# Nanobody substitutions against a DUF6915 domain-containing protein

The target is a DUF6915 domain-containing protein from Bacteroidota, possibly just one domain of it. The site runs from a helix, through a short loop, into strands. All structures and binding effects here are computed, not measured.

Target: MSAPHIHAISSAKKYGGVMDDYMEIHAKMDCSKGYFPDNRHRVLTHTMFWIQEVMLPIFGHVMTNSDGKIVSVKDICEQHILEDYRQKFIPTPQDFIQEMEFKDWMQNGRSVPESCKKLYKAKRDFSQSNID

Starting nanobody: EVQLLESGGGLVQPGGSLRLSCAASGRTSDFNFMAWFRQAPGKERELVSEIKNDGKIAYADSVKGRFTISRDNSKNTLYLQMNSLKPEDTAVYYCNAFLKEYFRSSEYWGQGTLVTVSS

Computed backbone of the complex, before any changes:
Amino acid sequence: MSAPHIHAISSAKKYGGVMDDYMEIHAKMDCSKGYFPDNRHRVLTHTMFWIQEVMLPIFGHVMTNSDGKIVSVKDICEQHILEDYRQKFIPTPQDFIQEMEFKDWMQNGRSVPESCKKLYKAKRDFSQSNID
Amino acid sequence: EVQLLESGGGLVQPGGSLRLSCAASGRTSDFNFMAWFRQAPGKERELVSEIKNDGKIAYADSVKGRFTISRDNSKNTLYLQMNSLKPEDTAVYYCNAFLKEYFRSSEYWGQGTLVTVSS
Repeated sequence: MSAPHIHAISSAKKYGGVMDDYMEIHAKMDCSKGYFPDNRHRVLTHTMFWIQEVMLPIFGHVMTNSDGKIVSVKDICEQHILEDYRQKFIPTPQDFIQEMEFKDWMQNGRSVPESCKKLYKAKRDFSQSNID
Repeated sequence: EVQLLESGGGLVQPGGSLRLSCAASGRTSDFNFMAWFRQAPGKERELVSEIKNDGKIAYADSVKGRFTISRDNSKNTLYLQMNSLKPEDTAVYYCNAFLKEYFRSSEYWGQGTLVTVSS
């Protein structure tokens, strides 16, 4: 089980303070969960890309827990990811991308995803009907 | 291009003081935070102090009460006032910043300035 509060309890055990000190960081690490039906949401948030490009700019290099101790935000985030993969690894973006097929729509819209074809066609037809 | 330029390092006796400066050059209107790191020979780089855009400040335990971080927003300059210096403060000190740019926050590092605390 990987709910944000479970990770926050783990952070409090590892770094001190209380669970609530860490909840915001762990909630943000898991914010992608509502966008996918399974744990593949982690493609968005569980690599060093998310930590470097989103977490550090938001939270800084360190946070101060309720004991007054500074704790590395990067360390908290890396431990979150490791806990989700049974302490075995932190995946890379390449690990995820290698498992997906490249399609023409991914190349600057050379085609249209199947799920978007009705919507795209409807917008085009509406635009043409408005031009006399 | 943004560059971080440190100055103010040097040789000082124990108990002495130094003031480090880091000037951000280029187009810098905002930052998420700026920080000082240091790296002693044979050791990993470690955070010394951080100042966030909202004014919150953090210090490593080893420097609390002796070092003071500050920023002059009008000049995009970060300072570190180092008092009561000890031999264990000997290190290369690096300026670090996450600066807001067009579509992301980019991380920048200075080249470092050497501080030597020795009798």

Both chains are numbered sequentially, without an antibody numbering scheme. Initially, binder F33 and F98 lie against target L56 and P57 in the helix and H61 in the loop, while binder E50 and K52 hydrogen-bond to the target backbone. Each mutant is built from, and compared with, the best design so far.

## 1. F33H/K100F/E101R

This mutant is predicted to bind more tightly, and all three substitutions are kept. In CDR1, F33 offered only nonpolar contact, whereas H33 hydrogen-bonds to the backbone of target P57, I58 and G60. CDR3 positions 100 and 101 make no steady contact before or after. At target E53, hydrogen bonds from binder S106 replace a salt bridge from binder R104. Histidine plausibly suits the exposed backbone at the helix end, but its contribution is not isolated.

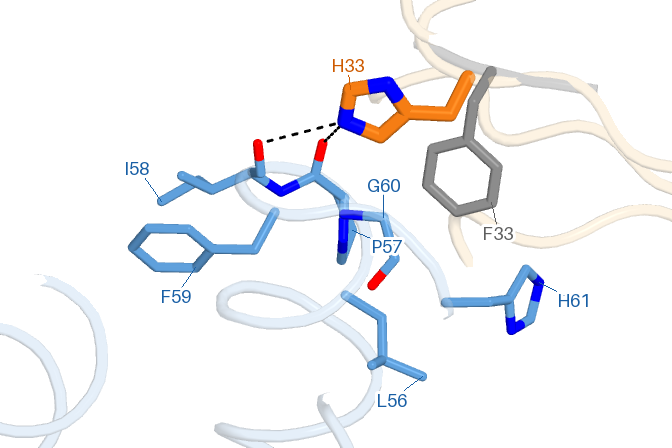
F33H beside target L56 through H61, with the old side chain gray, the new one orange and target residues blue. Each close-up shows one of several predicted models, with close polar atoms joined by dashes; the text goes by what most predictions agree on, which may be fewer bonds.

## 2. F98L

The modelled interaction gets stronger, and L98 is carried forward. This CDR3 residue keeps target L56 and H61 as neighbours and exchanges P57 for G60. Binder H33 gains contact with target P57, and binder E50 with target V62. The smaller hydrophobic side chain may let the surfaces settle closer.

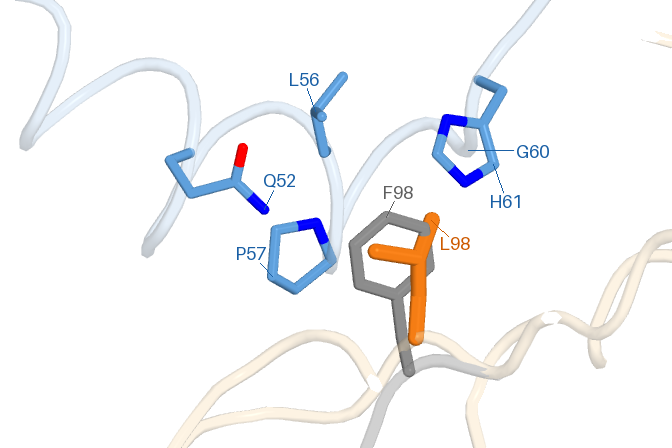
F98L with target L56, P57, G60 and H61.

## 3. L99W/F100I/E107K

Predicted binding is much weaker, with no reliable pose. In the best design so far, L99 only grazes target P57, F100 now rests against target P57 and I58, and E107 hydrogen-bonds to target Q52 and H61. Added bulk, a lost ring or the charge reversal could each be responsible.

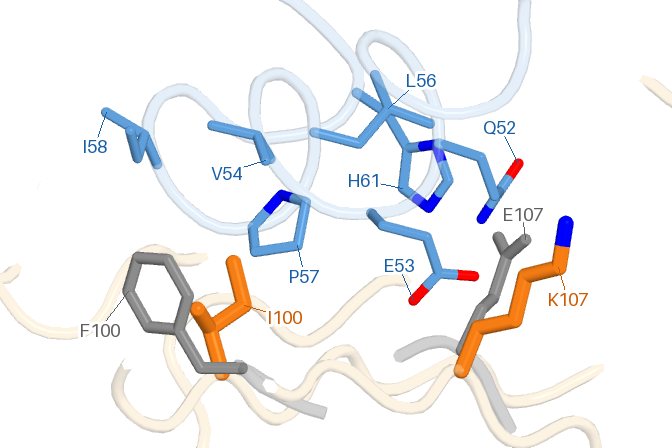
E107K and F100I laid onto the earlier pose, near target Q52, P57, I58 and H61.

## 4. L98M

The modelled interaction becomes far weaker. M98 touches target L56 and P57 but gives up leucine's contacts with G60 and H61, and binder N96 no longer lies against target H61. Since phenylalanine and leucine both reach that histidine, shape seems to matter here as well as hydrophobicity.

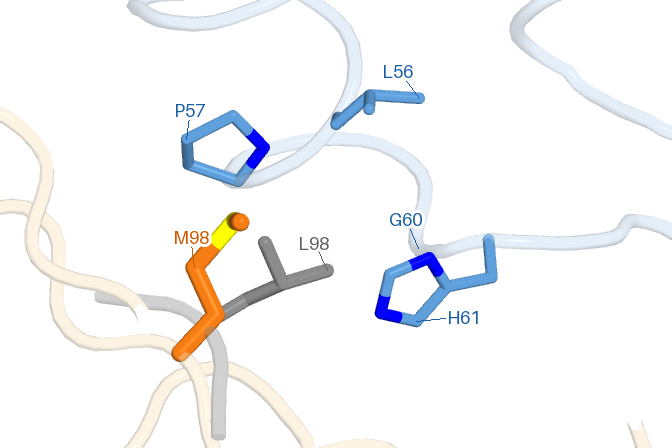
L98M with target L56, P57, G60 and H61.

## 5. E50V/F100W/S106N

This combination is predicted to bind far more weakly and cannot be placed with confidence. In CDR2, E50 hydrogen-bonded to the backbone of target H61 and V62, which a valine side chain cannot do. The mutant also enlarges the ring beside target P57 and I58 and replaces the serine bonded to target Q52 and E53, so the cause is unresolved.

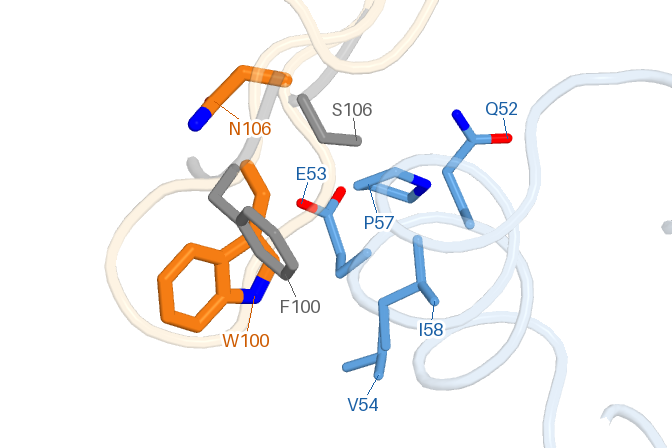
F100W and S106N laid onto the earlier pose, near target Q52, E53, P57 and I58.

## 6. E50V/Y59M/R101N

The modelled interaction weakens greatly, leaving the pose uncertain. Binder Y59 and R101 had only marginal contact, with target I70 and E53 respectively. That makes the loss of E50's hydrogen bonds the likeliest explanation, although E50V is not tested alone.

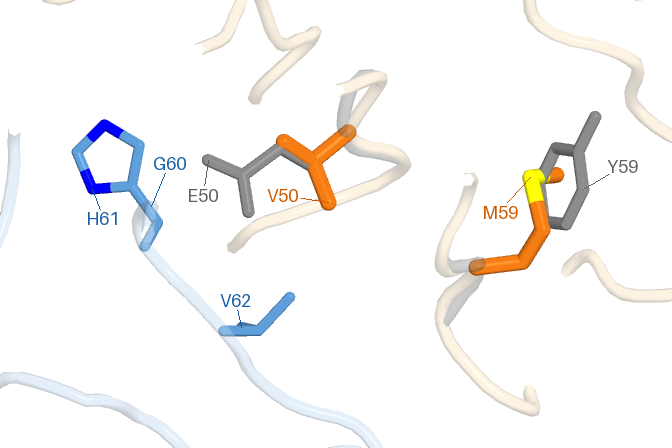
E50V and Y59M laid onto the earlier pose, with target G60, H61 and V62.

## 7. N32R

The mutant is predicted to bind more tightly and becomes the best design so far. Like asparagine, R32 in CDR1 hydrogen-bonds to the backbone of target P57, but it also lies against that proline. Its longer side chain probably adds contact surface without sacrificing the polar link.

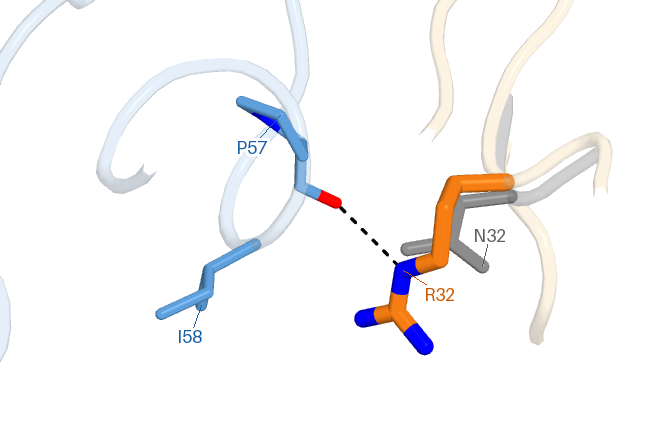
N32R with target P57 and I58.

## 8. L98H

Much weaker binding is predicted, and no dependable pose emerges. Leucine sat among target L56, G60 and H61. A ring alone is unlikely to be the problem, since phenylalanine was accommodated; histidine's polarity may suit this largely nonpolar spot poorly.

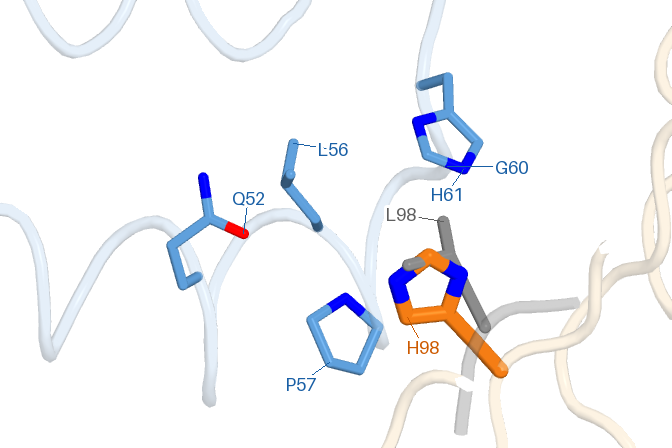
L98H with target L56, P57, G60 and H61.

## 9. N96S/F100I/R101Y

The modelled interaction gets weaker. In CDR3, N96 hydrogen-bonded to target H61, which the shorter serine scarcely reaches. I100 loses phenylalanine's contact with target P57 and I58, and Y101 loses the salt bridge that R101 has by now formed with target E53. Binder E50 gains a hydrogen bond to target H61, evidently without offsetting these losses, whose individual costs are unknown.

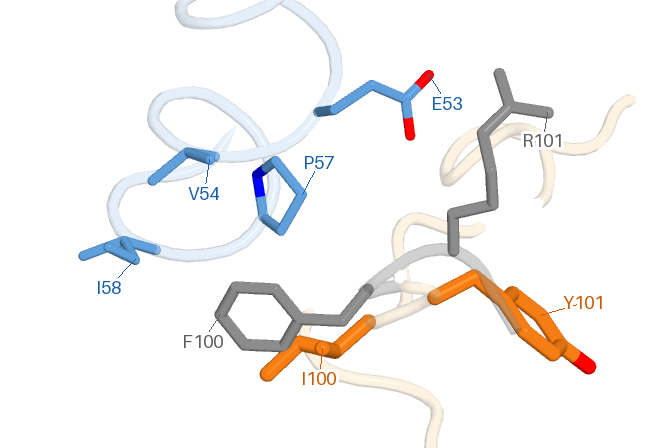
F100I and R101Y with target E53, V54, P57 and I58.

## 10. F100A

This mutant is predicted to bind more weakly. Alanine makes no steady contact where phenylalanine covered target P57 and I58. Binder R32 also loses its nonpolar contact with target P57, and framework K64 its hydrogen bond to the backbone of target G68. The ring appears to cover the helix's hydrophobic surface and may steady the wider interface.

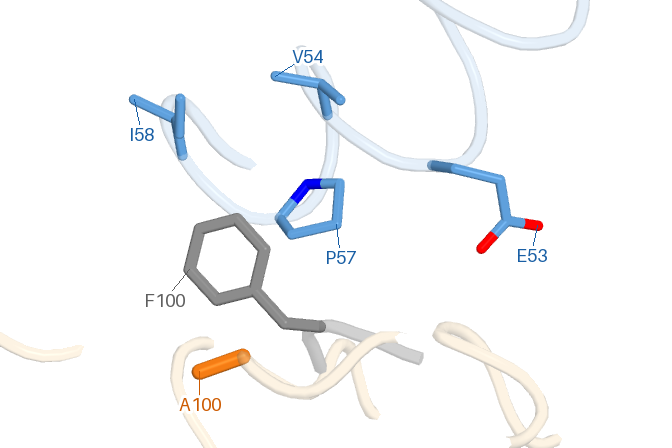
F100A with target E53, V54, P57 and I58.

## 11. K52S/N96H/L99V

The modelled interaction is far weaker, with no trustworthy pose. Binder K52, in CDR2, hydrogen-bonded to the backbone of target F59 and V62, a distance serine probably cannot span. N96H alters a partner of target H61, while L99V changes a peripheral residue. Their effects cannot be separated.

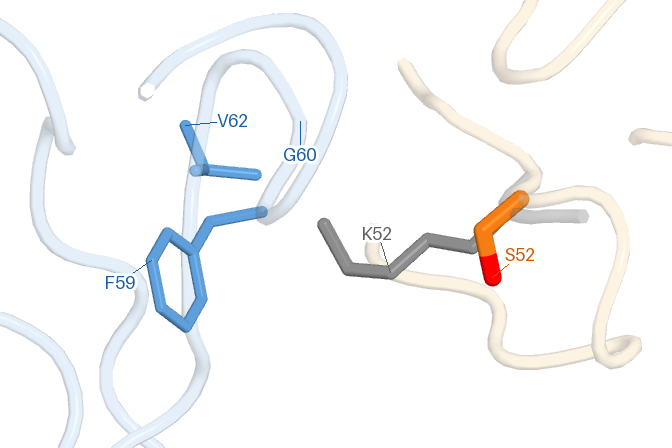
K52S laid onto the earlier pose, with target F59, G60 and V62.

## 12. F100K

Restoring the original lysine weakens predicted binding. K100 has no steady contact with the target, binder H33 loses nonpolar contact with target P57 and F59, and binder K64 loses its bond to target G68. As with alanine and isoleucine, the contact with target P57 and I58 disappears, suggesting that phenylalanine's broad, flat ring suits this surface.

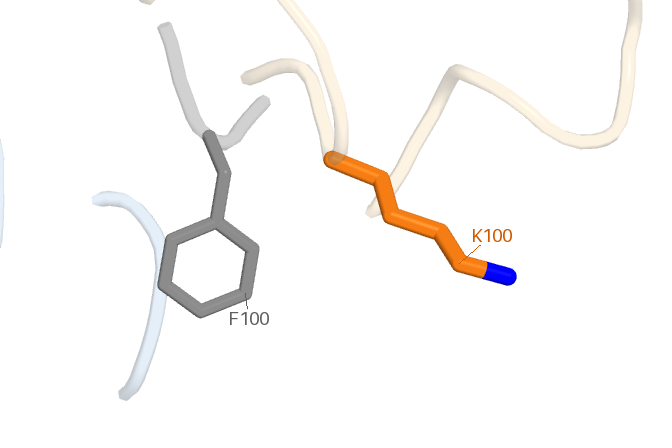
F100K with the old binder laid onto the new pose, and no target residue near enough to draw.

## 13. R32Y/A58M/L98M

The mutant is predicted to bind much more weakly, and its placement is uncertain. It replaces the arginine against target P57 and enlarges binder A58, which skimmed target V62, T64 and I70. L98M was strongly unfavorable alone and may suffice to explain the result, so little can be concluded about the other two.

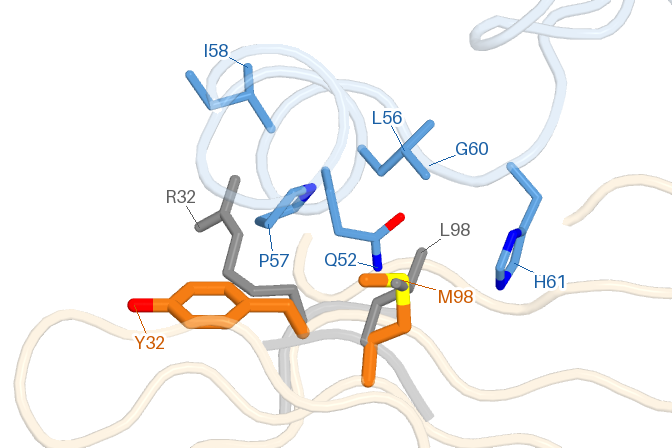
L98M and R32Y with target L56, P57, I58, G60 and H61.

## 14. E50Y

The modelled interaction becomes much weaker, without a credible pose. E50 fitted against target G60, H61 and V62 and bonded to the backbone of the latter two. Tyrosine is bulkier and, like valine, lacks a carboxylate, suggesting that this stretch of backbone needs glutamate's hydrogen-bond acceptors.

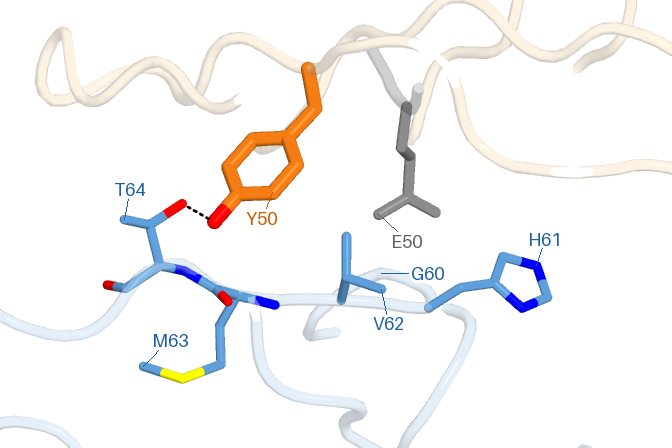
E50Y with target G60 through T64.

## 15. L99Q

Predicted binding is essentially unchanged, and the substitution is not kept. Leucine and glutamine both merely brush target P57, which probably explains why polarity matters little here.

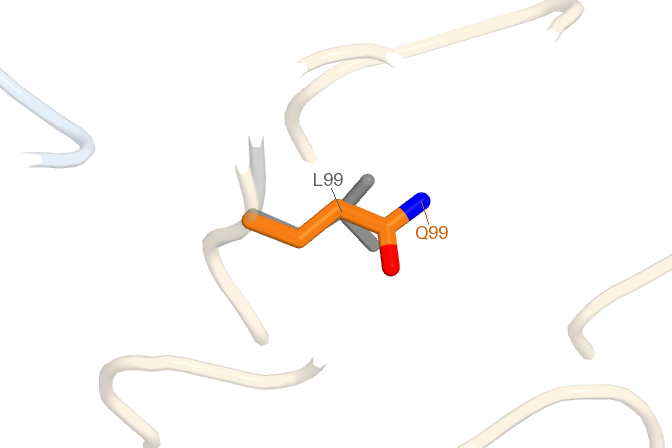
L99Q, with no target residue near enough to draw.

## What the predictions favor

The best design overall carries N32R/F33H/F98L/K100F/E101R. It has a confidently modelled interface and is predicted to bind far more tightly than the starting nanobody.

Final nanobody: EVQLLESGGGLVQPGGSLRLSCAASGRTSDFRHMAWFRQAPGKERELVSEIKNDGKIAYADSVKGRFTISRDNSKNTLYLQMNSLKPEDTAVYYCNALLFRYFRSSEYWGQGTLVTVSS

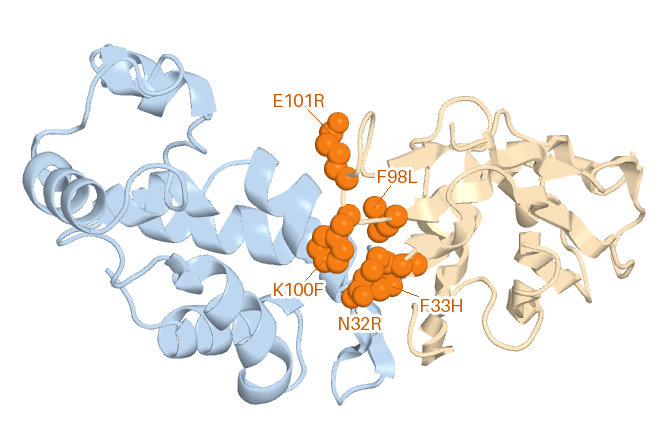
The final complex, with the target pale blue, the binder pale orange and side chains that differ from the start as orange spheres.

The predictions favor hydrophobic cover for the target's helix end: leucine at binder position 98, against target L56, G60 and H61, and phenylalanine at 100, over target P57 and I58. They also favor polar side chains that reach the exposed target backbone from P57 to V62, namely binder R32, H33, E50 and K52. Single substitutions support the choices at 32, 50, 98 and 100; H33 and K52 rest on contacts and combined changes.

Around this core, binder F37, L47 and N96 surround target H61, while binder R101, S106 and E107 supply polar partners for target Q52 and E53. None of these is tested individually. Position 99 accepts glutamine.

The predictions argue against methionine or histidine at 98, alanine or lysine at 100, and tyrosine, or probably valine, in place of E50.